# Antibody edits against a Bacillota minor capsid protein

The target is a minor capsid protein from Bacillota, or possibly one domain of it.

Target sequence: MMTLKDVKDWLKTQVSADAWKIGTYDVSKDKTVCVRNLTSNRSMLAIGGLQNTTTAVKGISIVVHWNKNPDETERVAQSIHALFYGKQPVIGDYRAIKCDMRSDEPISVGMDASGIYEYVIEIWLTYERKE

Starting antibody Fv, numbered sequentially along each chain: VH: DVQLQESGPSLVKPSQTLSLTCSVTGDLDEDDVWSWIRKFPGNRLEYMGYVTLSGLAGYNPSLKSRISITRDTSKNQYYLDLNSVTTEDTATYYCANLDRGYWGQGTLVTVSA VL: DIVLTQSPATLSVTPGNSVSLSCRASQSVVVFLHWYQQKSHESPRLLIKAVKTLMSGIPSRFSGSGSGTDFTLSINSVETEDFGMYFCQQSLGGNWTFGGGTKLEIK

Folding the sequences together gives this model.
């Protein structure tokens, strides 16, 4: 099964940041990308049930915690969103069949207590093991 | 900090495989990405590809049919294999962690009959 | 491929003067543009990460600016140790590329 670490490792080869995290991150640090599981309950079953499925679905949330420049933060978030939107990336041992984006653009969650802007990108990856 | 050391032959014959080893020591991170870069005569740099600790690799499309980058995590070694070399592959080869700014000293490889 | 075009190819300068080196990308790299220095017989040295972040130990006379497709490395009051090659490098997507370089030499 694809893990958050697989996604983080792949993202680190696609864009640059100063910190790469899973789950939690240091809000005092600029240019941080954090990968999380989605909290929503979305069906992961394909037609025919899990035992008859060659595919699986992973829900992920990517937090872009960048800097005090809102325009730069948005453009970085857009570049990460574009890695998935309409794409079929190969992530570790897995091939994405489709990426279902929650939104056509990154979702602003404003500025945190440290004055650093954040965007969130939510994705449901339908994937299979690469052969 | 991190130290990188390239090793391998300095002379390779055309049509053979160029094999290089990058040995890394120091303060390593599981998220590190290890890259191979070469510098041709005339100062042109070419990014060749990368490998992660988990074994994810990516290659420059111009080299994709000839290149393999692998690792041995027990030895902290990263390997470059470049098949079917020609004299045009003569270059100084570097291993690097580009994100953190660490480079090996480089090794000159000459491809000559 | 994202092509990085550096200009000029060679820049002659008297120490004490200021210079600007250009890097132009064939398509937007957002802020994923980095600058390297390479002196004769040395490995490349990362000067500036992500357009403008000066690496530890790099003199403050170095600075970077730009976004998208047009980027500039500036050296305020060039010193004799600054002569050598300068490369830009982009890290957007999986196919990373270097610019052709600018040679900074004494006038």
């Amino acid at each position: 099964m694809m893990t958050l670490k697989d996604v983080k490792d792949w993202l680190k080869t696609q864009v640059s940041a100063d910190a790469w995290k899973i789950g939690t991150y240091d809000v005092s640090k600029d240019k941080t990308v954090c990968v999380r599981n989605l909290t929503s309950n979305r069906s992961m079953l394909a037609i025919g049930g899990l035992q008859n499925t060659t595919t699986a679905v992973k829900g992920i949330s990517i937090v872009v915690h960048w800097n005090k420049n809102p325009d730069e933060t948005e453009r970085v978030a857009q570049s990460i969103h574009a890695l998935f939107y309409g794409k079929q990336p190969v992530i570790g041992d897995y091939r994405a069949i489709k990426c279902d984006m929650r939104s056509d653009e990154p979702i602003s969650v404003g500025m945190d207590a440290s004055g650093i802007y954040e965007y969130v990108i939510e994705i449901w990856l339908t994937y299979e093991r690469k052969e | 900090d991190v130290q990188l050391q390239e090793s391998g032959p300095s002379l390779v014959k055309p049509s053979q495989t160029l094999s290089l080893t990058c040995s890394v020591t120091g303060d390593l991170d599981e998220d590190d990405v290890w890259s191979w870069i070469r510098k041709f005569p005339g100062n042109r740099l070419e990014y060749m590809g990368y490998v992660t600790l988990s074994g994810l690799a990516g290659y420059n499309p111009s080299l994709k049919s000839r290149i393999s980058i692998t690792r041995d995590t027990s030895k902290n070694q990263y390997y470059l294999d470049l098949n079917s070399v020609t004299t045009e592959d003569t270059a100084t080869y570097y291993c690097a962690n580009l994100d953190r700014g660490y480079w090996g000293q480089g090794t000159l490889v000459t491809v000559s009959a | 491929d994202i092509v990085l075009t550096q200009s000029p190819a060679t820049l002659s300068v008297t120490p004490g003067n200021s210079v600007s080196l250009s890097c132009r990308a064939s398509q937007s790299v957002v802020v994923f543009l980095h600058w390297y220095q390479q002196k004769s017989h040395e490995s490349p040295r990362l000067l500036i990460k992500a357009v403008k972040t000066l690496m530890s130990g790099i003199p403050s006379r170095f600075s970077g600016s730009g976004s998208g497709t047009d980027f500039t490395l500036s050296i305020n009051s060039v010193e004799t140790e600054d002569f050598g090659m300068y490369f830009c490098q982009q890290s957007l997507g999986g196919n990373w590329t270097f610019g052709g370089g600018t040679k900074l030499e004494i006038k």

All structures and outcomes here are computed predictions, and none rests on a laboratory measurement.

## Step 1. Light-chain position 32

The edit F to W at light-chain position 32, in CDR-L1, is predicted to impair binding. F32 lies against target V15, S16 and V76. The larger indole keeps these contacts, reaches target S79 and hydrogen bonds to the S16 backbone, but light-chain W96 loses its bond to the target T13 backbone. That loss may outweigh the local gain. The starting design remains the template, the best design so far.

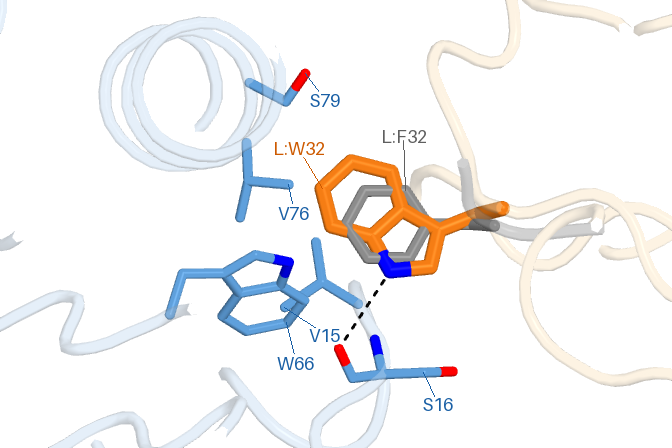
Light-chain F to W at position 32, with the old side chain gray, the new one orange, and target V15, S16, W66, V76 and S79 blue. These views use one predicted model apiece and draw its polar contacts as dashes; only those that persist from model to model count as bonds in the text.

## Step 2. Heavy-chain position 50

Changing Y to L at heavy-chain position 50, in CDR-H2, is computed to be favorable. Leucine gives up tyrosine's hydrogen bond to target T13 but still rests against that residue. Heavy-chain D31 gains a salt bridge with target K12 and heavy-chain L56 meets target D9 and T13, although light-chain W96 draws away from T13. A smaller side chain may let the heavy chain settle closer to this helix. L50 enters the template.

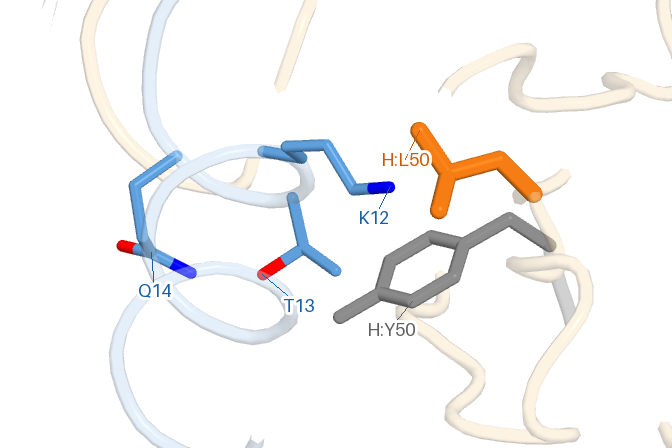
Heavy-chain Y to L at position 50, with target K12, T13 and Q14.

## Step 3. Light-chain position 91

S to D at light-chain position 91, in CDR-L3, is predicted to impair binding severely. The serine hydrogen bonds to target S16, whereas the aspartate variant has no reliably modelled complex. Burying a charge where a small neutral hydroxyl fits is a plausible cause, though no contacts are available to confirm it. S91 stays.

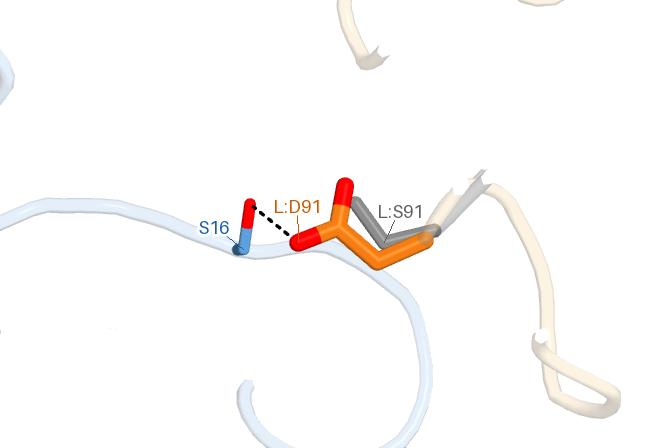
Light-chain S to D at position 91, beside target S16.

## Step 4. Light-chain position 96

Replacing W with V at light-chain position 96, in CDR-L3, is computed to be unfavorable. In the template, tryptophan only grazes target K12 through V15, and valine makes no consistent contact at all. The large ring may fill space or support neighboring loops more than its light touch suggests, and it is retained.

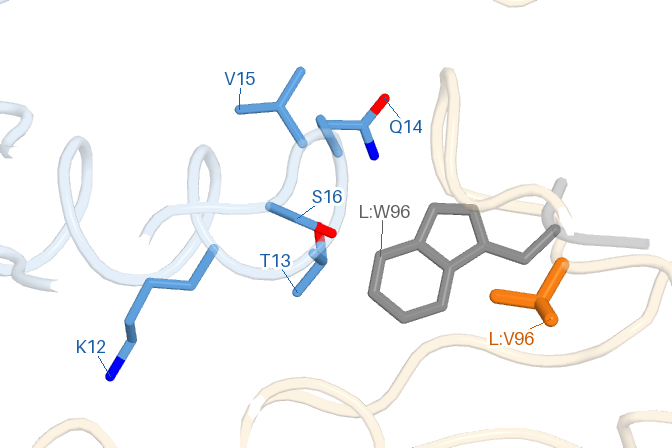
Light-chain W to V at position 96, with target K12 through S16.

## Step 5. Light-chain position 92

With L to Y at light-chain position 92, in CDR-L3, binding is predicted to improve. Leucine merely skims target Q14, V15 and S79. Tyrosine lies against V15, S79 and L83 and hydrogen bonds to the S79 backbone, while light-chain V30 also reaches S79. A ring tipped with a hydroxyl appears to suit this nonpolar patch with a polar anchor. Y92 is carried forward.

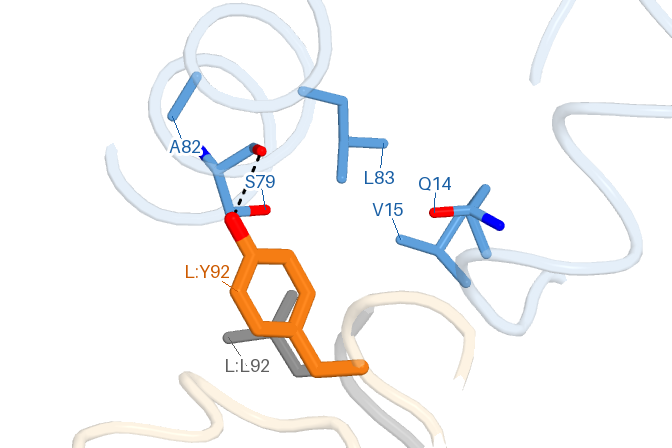
Light-chain L to Y at position 92, among target Q14, V15, S79, A82 and L83.

## Step 6. Light-chain position 92

Y to H at light-chain position 92 is predicted to impair binding. Histidine loses tyrosine's packing and backbone hydrogen bond, only brushing target Q14 and S79. Light-chain F32 gains contact with target V76, but light-chain V30 leaves S79. The shorter, more polar ring probably cannot span the patch, and the template keeps Y92.

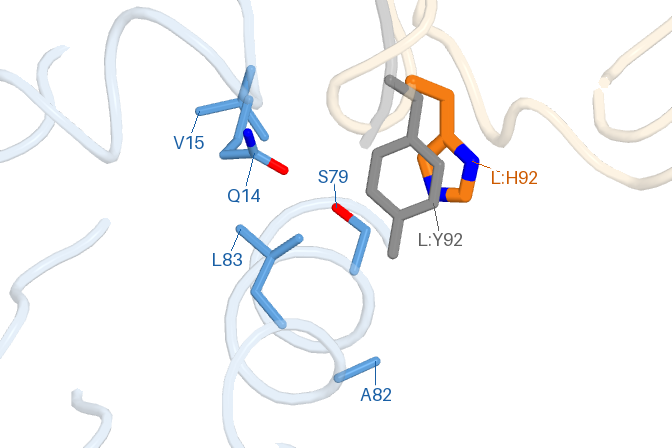
Light-chain Y to H at position 92, among target Q14, V15, S79, A82 and L83.

## Step 7. Light-chain positions 32 and 93

Two light-chain edits, F to L at position 32 and G to H at position 93, are together computed to be strongly unfavorable. In the template, F32 covers target V15 and S16, and G93 in CDR-L3 forms a main-chain hydrogen bond with the backbone of target Q14. The variant cannot be placed with confidence. Lost aromatic surface or crowding at position 93 could be responsible, and this step cannot separate them. Neither edit is kept.

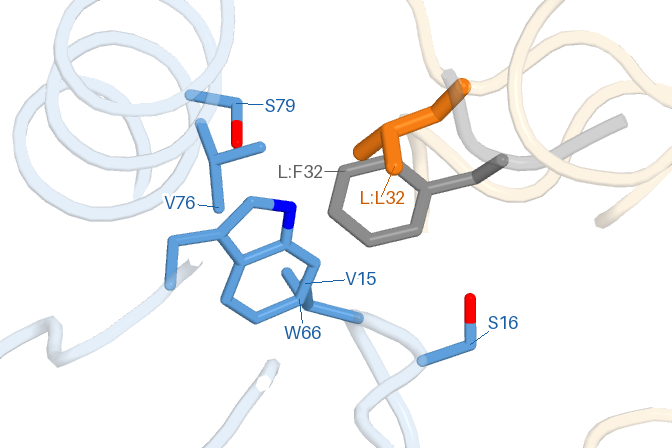
Light-chain F to L at position 32, with target V15, S16, W66, V76 and S79.

## Step 8. Heavy-chain position 99

D to N at heavy-chain position 99, in CDR-H3, is predicted to improve binding. Aspartate hydrogen bonds to target S16, while asparagine bonds to the backbone of target A17. The amide is similar in size but can donate as well as accept hydrogen bonds, and its neutrality may suit a loop that carries the acidic target D18. The template takes N99.

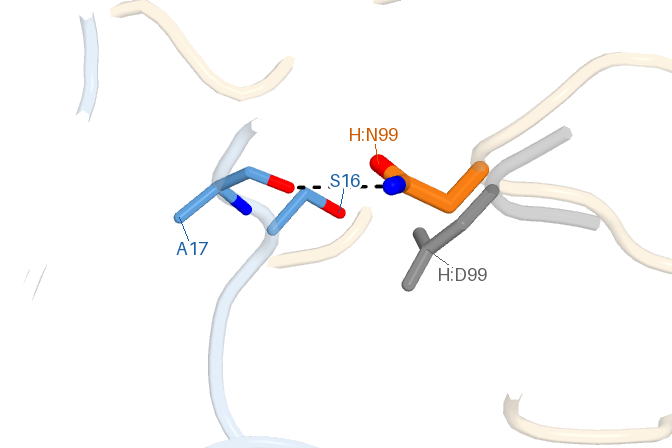
Heavy-chain D to N at position 99, beside target S16 and A17.

## Step 9. Light-chain position 93

The edit G to S at light-chain position 93 is computed to be unfavorable. The backbone bond to target Q14 survives, and light-chain G94 adds another. However, light-chain Y92 loses target L83, and light-chain F32 trades target S16 for V76. Even a small side chain may shift the loop enough to disturb its neighbors. G93 remains.

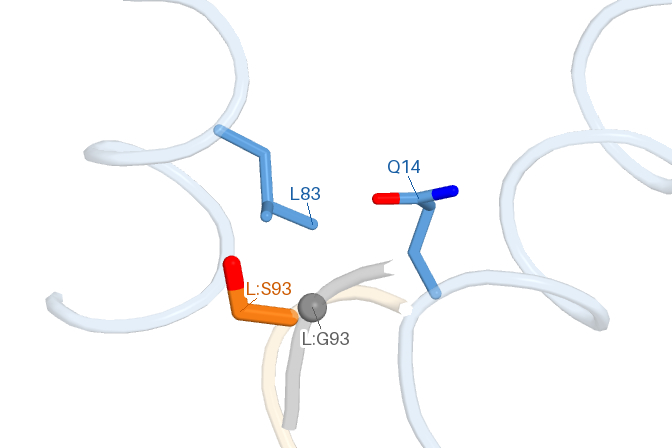
Light-chain G to S at position 93, with target Q14 and L83.

## Step 10. Heavy-chain position 50 and light-chain position 32

Combining L to I at heavy-chain position 50 with F to W at light-chain position 32 is predicted to improve binding. Isoleucine rests on target T13, as leucine does. Tryptophan keeps phenylalanine's contacts with target V15, S16 and W66, adds V76 and hydrogen bonds to S79. Heavy-chain T52 and L56 reach target D9 and G92 respectively, though L56 leaves T13, and light-chain V31 meets target V76.

Both edits enter the template, but neither can be credited alone. Since W32 is computed to be unfavorable in step 1, its value may depend on the surrounding residues.

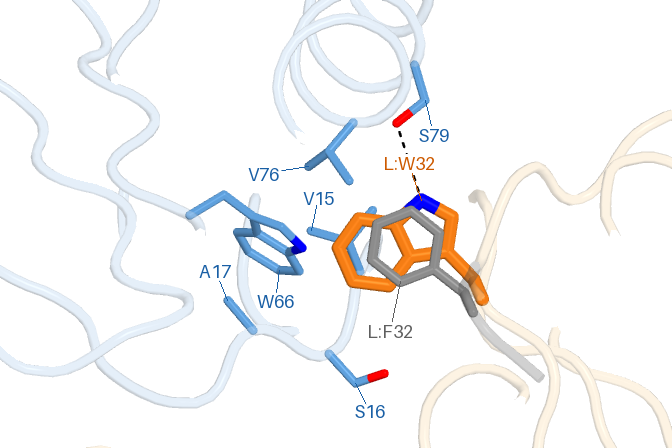
Light-chain F to W at position 32, with target V15, S16, A17, W66, V76 and S79.

## Step 11. Heavy-chain position 56 and light-chain position 93

L to D at heavy-chain position 56, in CDR-H2, together with G to L at light-chain position 93, is computed to be unfavorable. Aspartate exchanges leucine's packing against target D9, W10 and G92 for a hydrogen bond to the G92 backbone. L93 preserves the backbone bond to target Q14, but light-chain Y92 loses target L83, and heavy-chain D31 comes near the like-charged target D9. Either edit could contribute, and the template is unchanged.

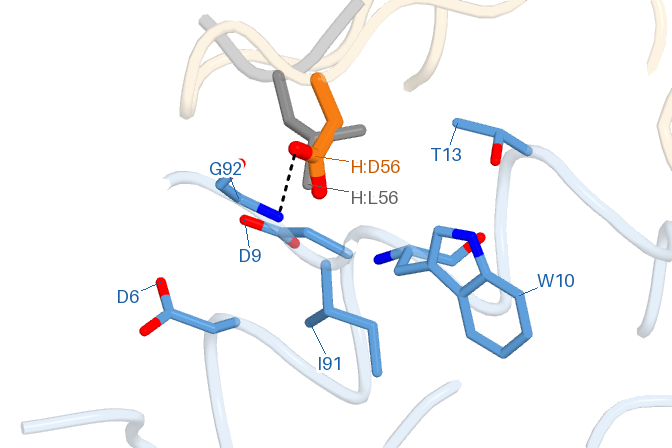
Heavy-chain L to D at position 56, with target D6, D9, W10, T13, I91 and G92.

## Step 12. Light-chain position 93

On its own, G to L at light-chain position 93 is predicted to impair binding sharply. The backbone bond to target Q14 persists, but heavy-chain L56 loses target G92, light-chain V31 loses target V76, and light-chain H34 loses its hydrogen bond to target S16. Such scattered losses suggest that the added bulk shifts the whole antibody. This edit suffices to explain step 11, so D56 is not shown to be harmful. Glycine stays.

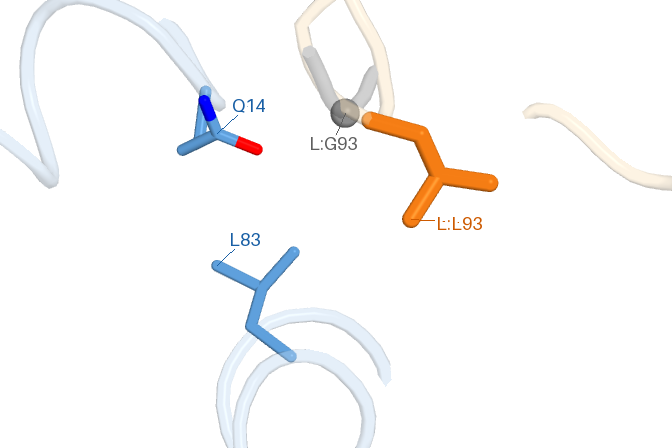
Light-chain G to L at position 93, with target Q14 and L83.

## Step 13. Light-chain position 92

Changing Y to S at light-chain position 92 is computed to be unfavorable. Serine only grazes target Q14, giving up tyrosine's contacts with V15, S79 and L83, and light-chain H34 loses its bond to target S16. A hydroxyl apparently needs the ring's reach and surface to be useful here. Y92 is retained.

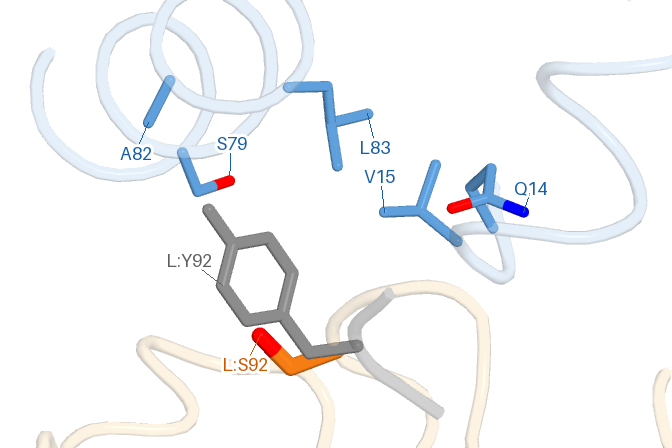
Light-chain Y to S at position 92, among target Q14, V15, S79, A82 and L83.

## Step 14. Light-chain position 49

Binding is predicted to be impaired by K to A at light-chain position 49, a framework site. Lysine forms a salt bridge with target D18, whereas alanine has no lasting contact. Losing that charge pair is the likely cause, which suggests that framework residues can matter at this interface. The template keeps K49.

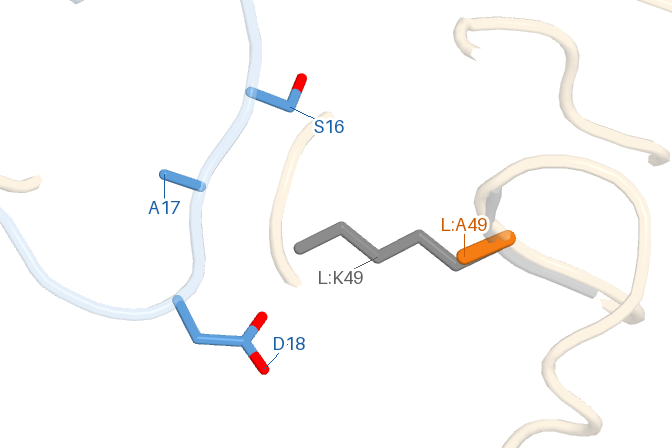
Light-chain K to A at position 49, with target S16, A17 and D18.

## Step 15. Light-chain position 93

G to I at light-chain position 93 is computed to be highly unfavorable. Isoleucine loses the backbone bond to target Q14 and only skims Q14 and L83. Light-chain W32 gains packing with target S79 but leaves W66, while heavy-chain L56 and light-chain H34 lose target G92 and S16 respectively. A branched side chain probably distorts the conformation that glycine allows, and the edit is dropped.

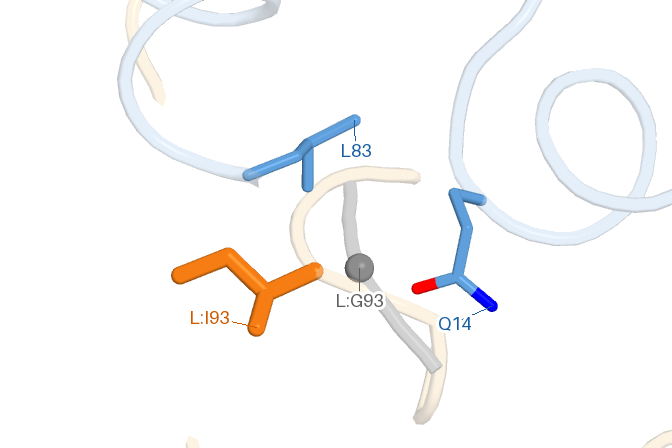
Light-chain G to I at position 93, with target Q14 and L83.

## Step 16. Light-chain position 93

In the current template, G to S at light-chain position 93 is predicted to impair binding greatly, a larger penalty than in step 9. Serine keeps the backbone bond to target Q14, and only the hydrogen bond from the light-chain G94 backbone to Q14 disappears. The contacts do not explain so large an effect. G93 stays.

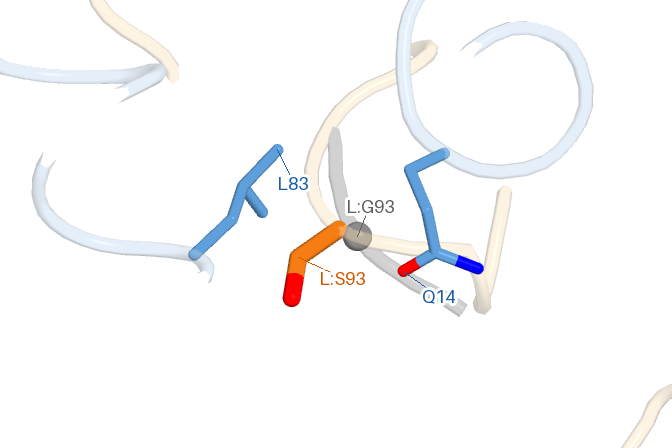
Light-chain G to S at position 93, with target Q14 and L83.

## The resulting design and the target's preferences

The best design is the template from step 10, with heavy-chain I50 and N99 and light-chain W32 and Y92. Its interface is modelled confidently, and it is predicted to bind far better than the starting antibody.

Final sequence: VH: DVQLQESGPSLVKPSQTLSLTCSVTGDLDEDDVWSWIRKFPGNRLEYMGIVTLSGLAGYNPSLKSRISITRDTSKNQYYLDLNSVTTEDTATYYCANLNRGYWGQGTLVTVSA VL: DIVLTQSPATLSVTPGNSVSLSCRASQSVVVWLHWYQQKSHESPRLLIKAVKTLMSGIPSRFSGSGSGTDFTLSINSVETEDFGMYFCQQSYGGNWTFGGGTKLEIK

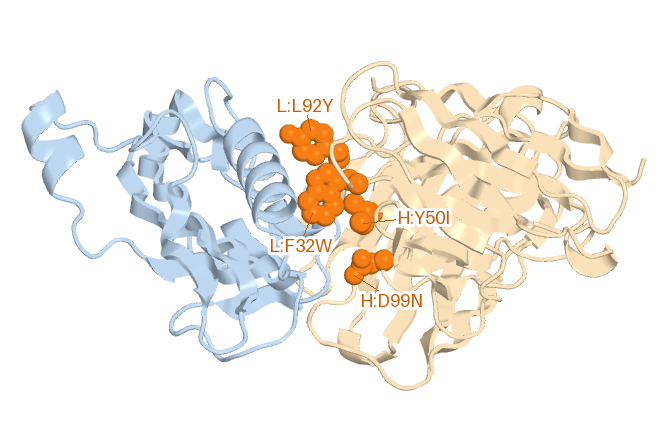
The final complex, with the target pale blue, the binder pale orange, and side chains that differ from the start as orange spheres.

The predictions favor large aromatic side chains over the target surface formed by V15, W66, V76, S79 and L83. Tyrosine at light-chain position 92 outperforms leucine, histidine and serine, while tryptophan at light-chain position 32 is supported only in the later template alongside heavy-chain I50. Against target T13, they favor an aliphatic residue at heavy-chain position 50 and the bulk of light-chain W96.

Along the target loop from S16 to D18, they favor neutral hydrogen-bonding residues, light-chain S91 and heavy-chain N99, with positive light-chain K49 facing D18. Salt bridges from heavy-chain D31 to target K8 and K12, and from light-chain K52 to target E72, complete the modelled interface, although no edit tests them.

The predictions argue against acidic residues near target S16, against shrinking light-chain K49, Y92 or W96, and above all against replacing light-chain G93. Every variant with a side chain there is computed to be unfavorable, even when the backbone bond to target Q14 survives.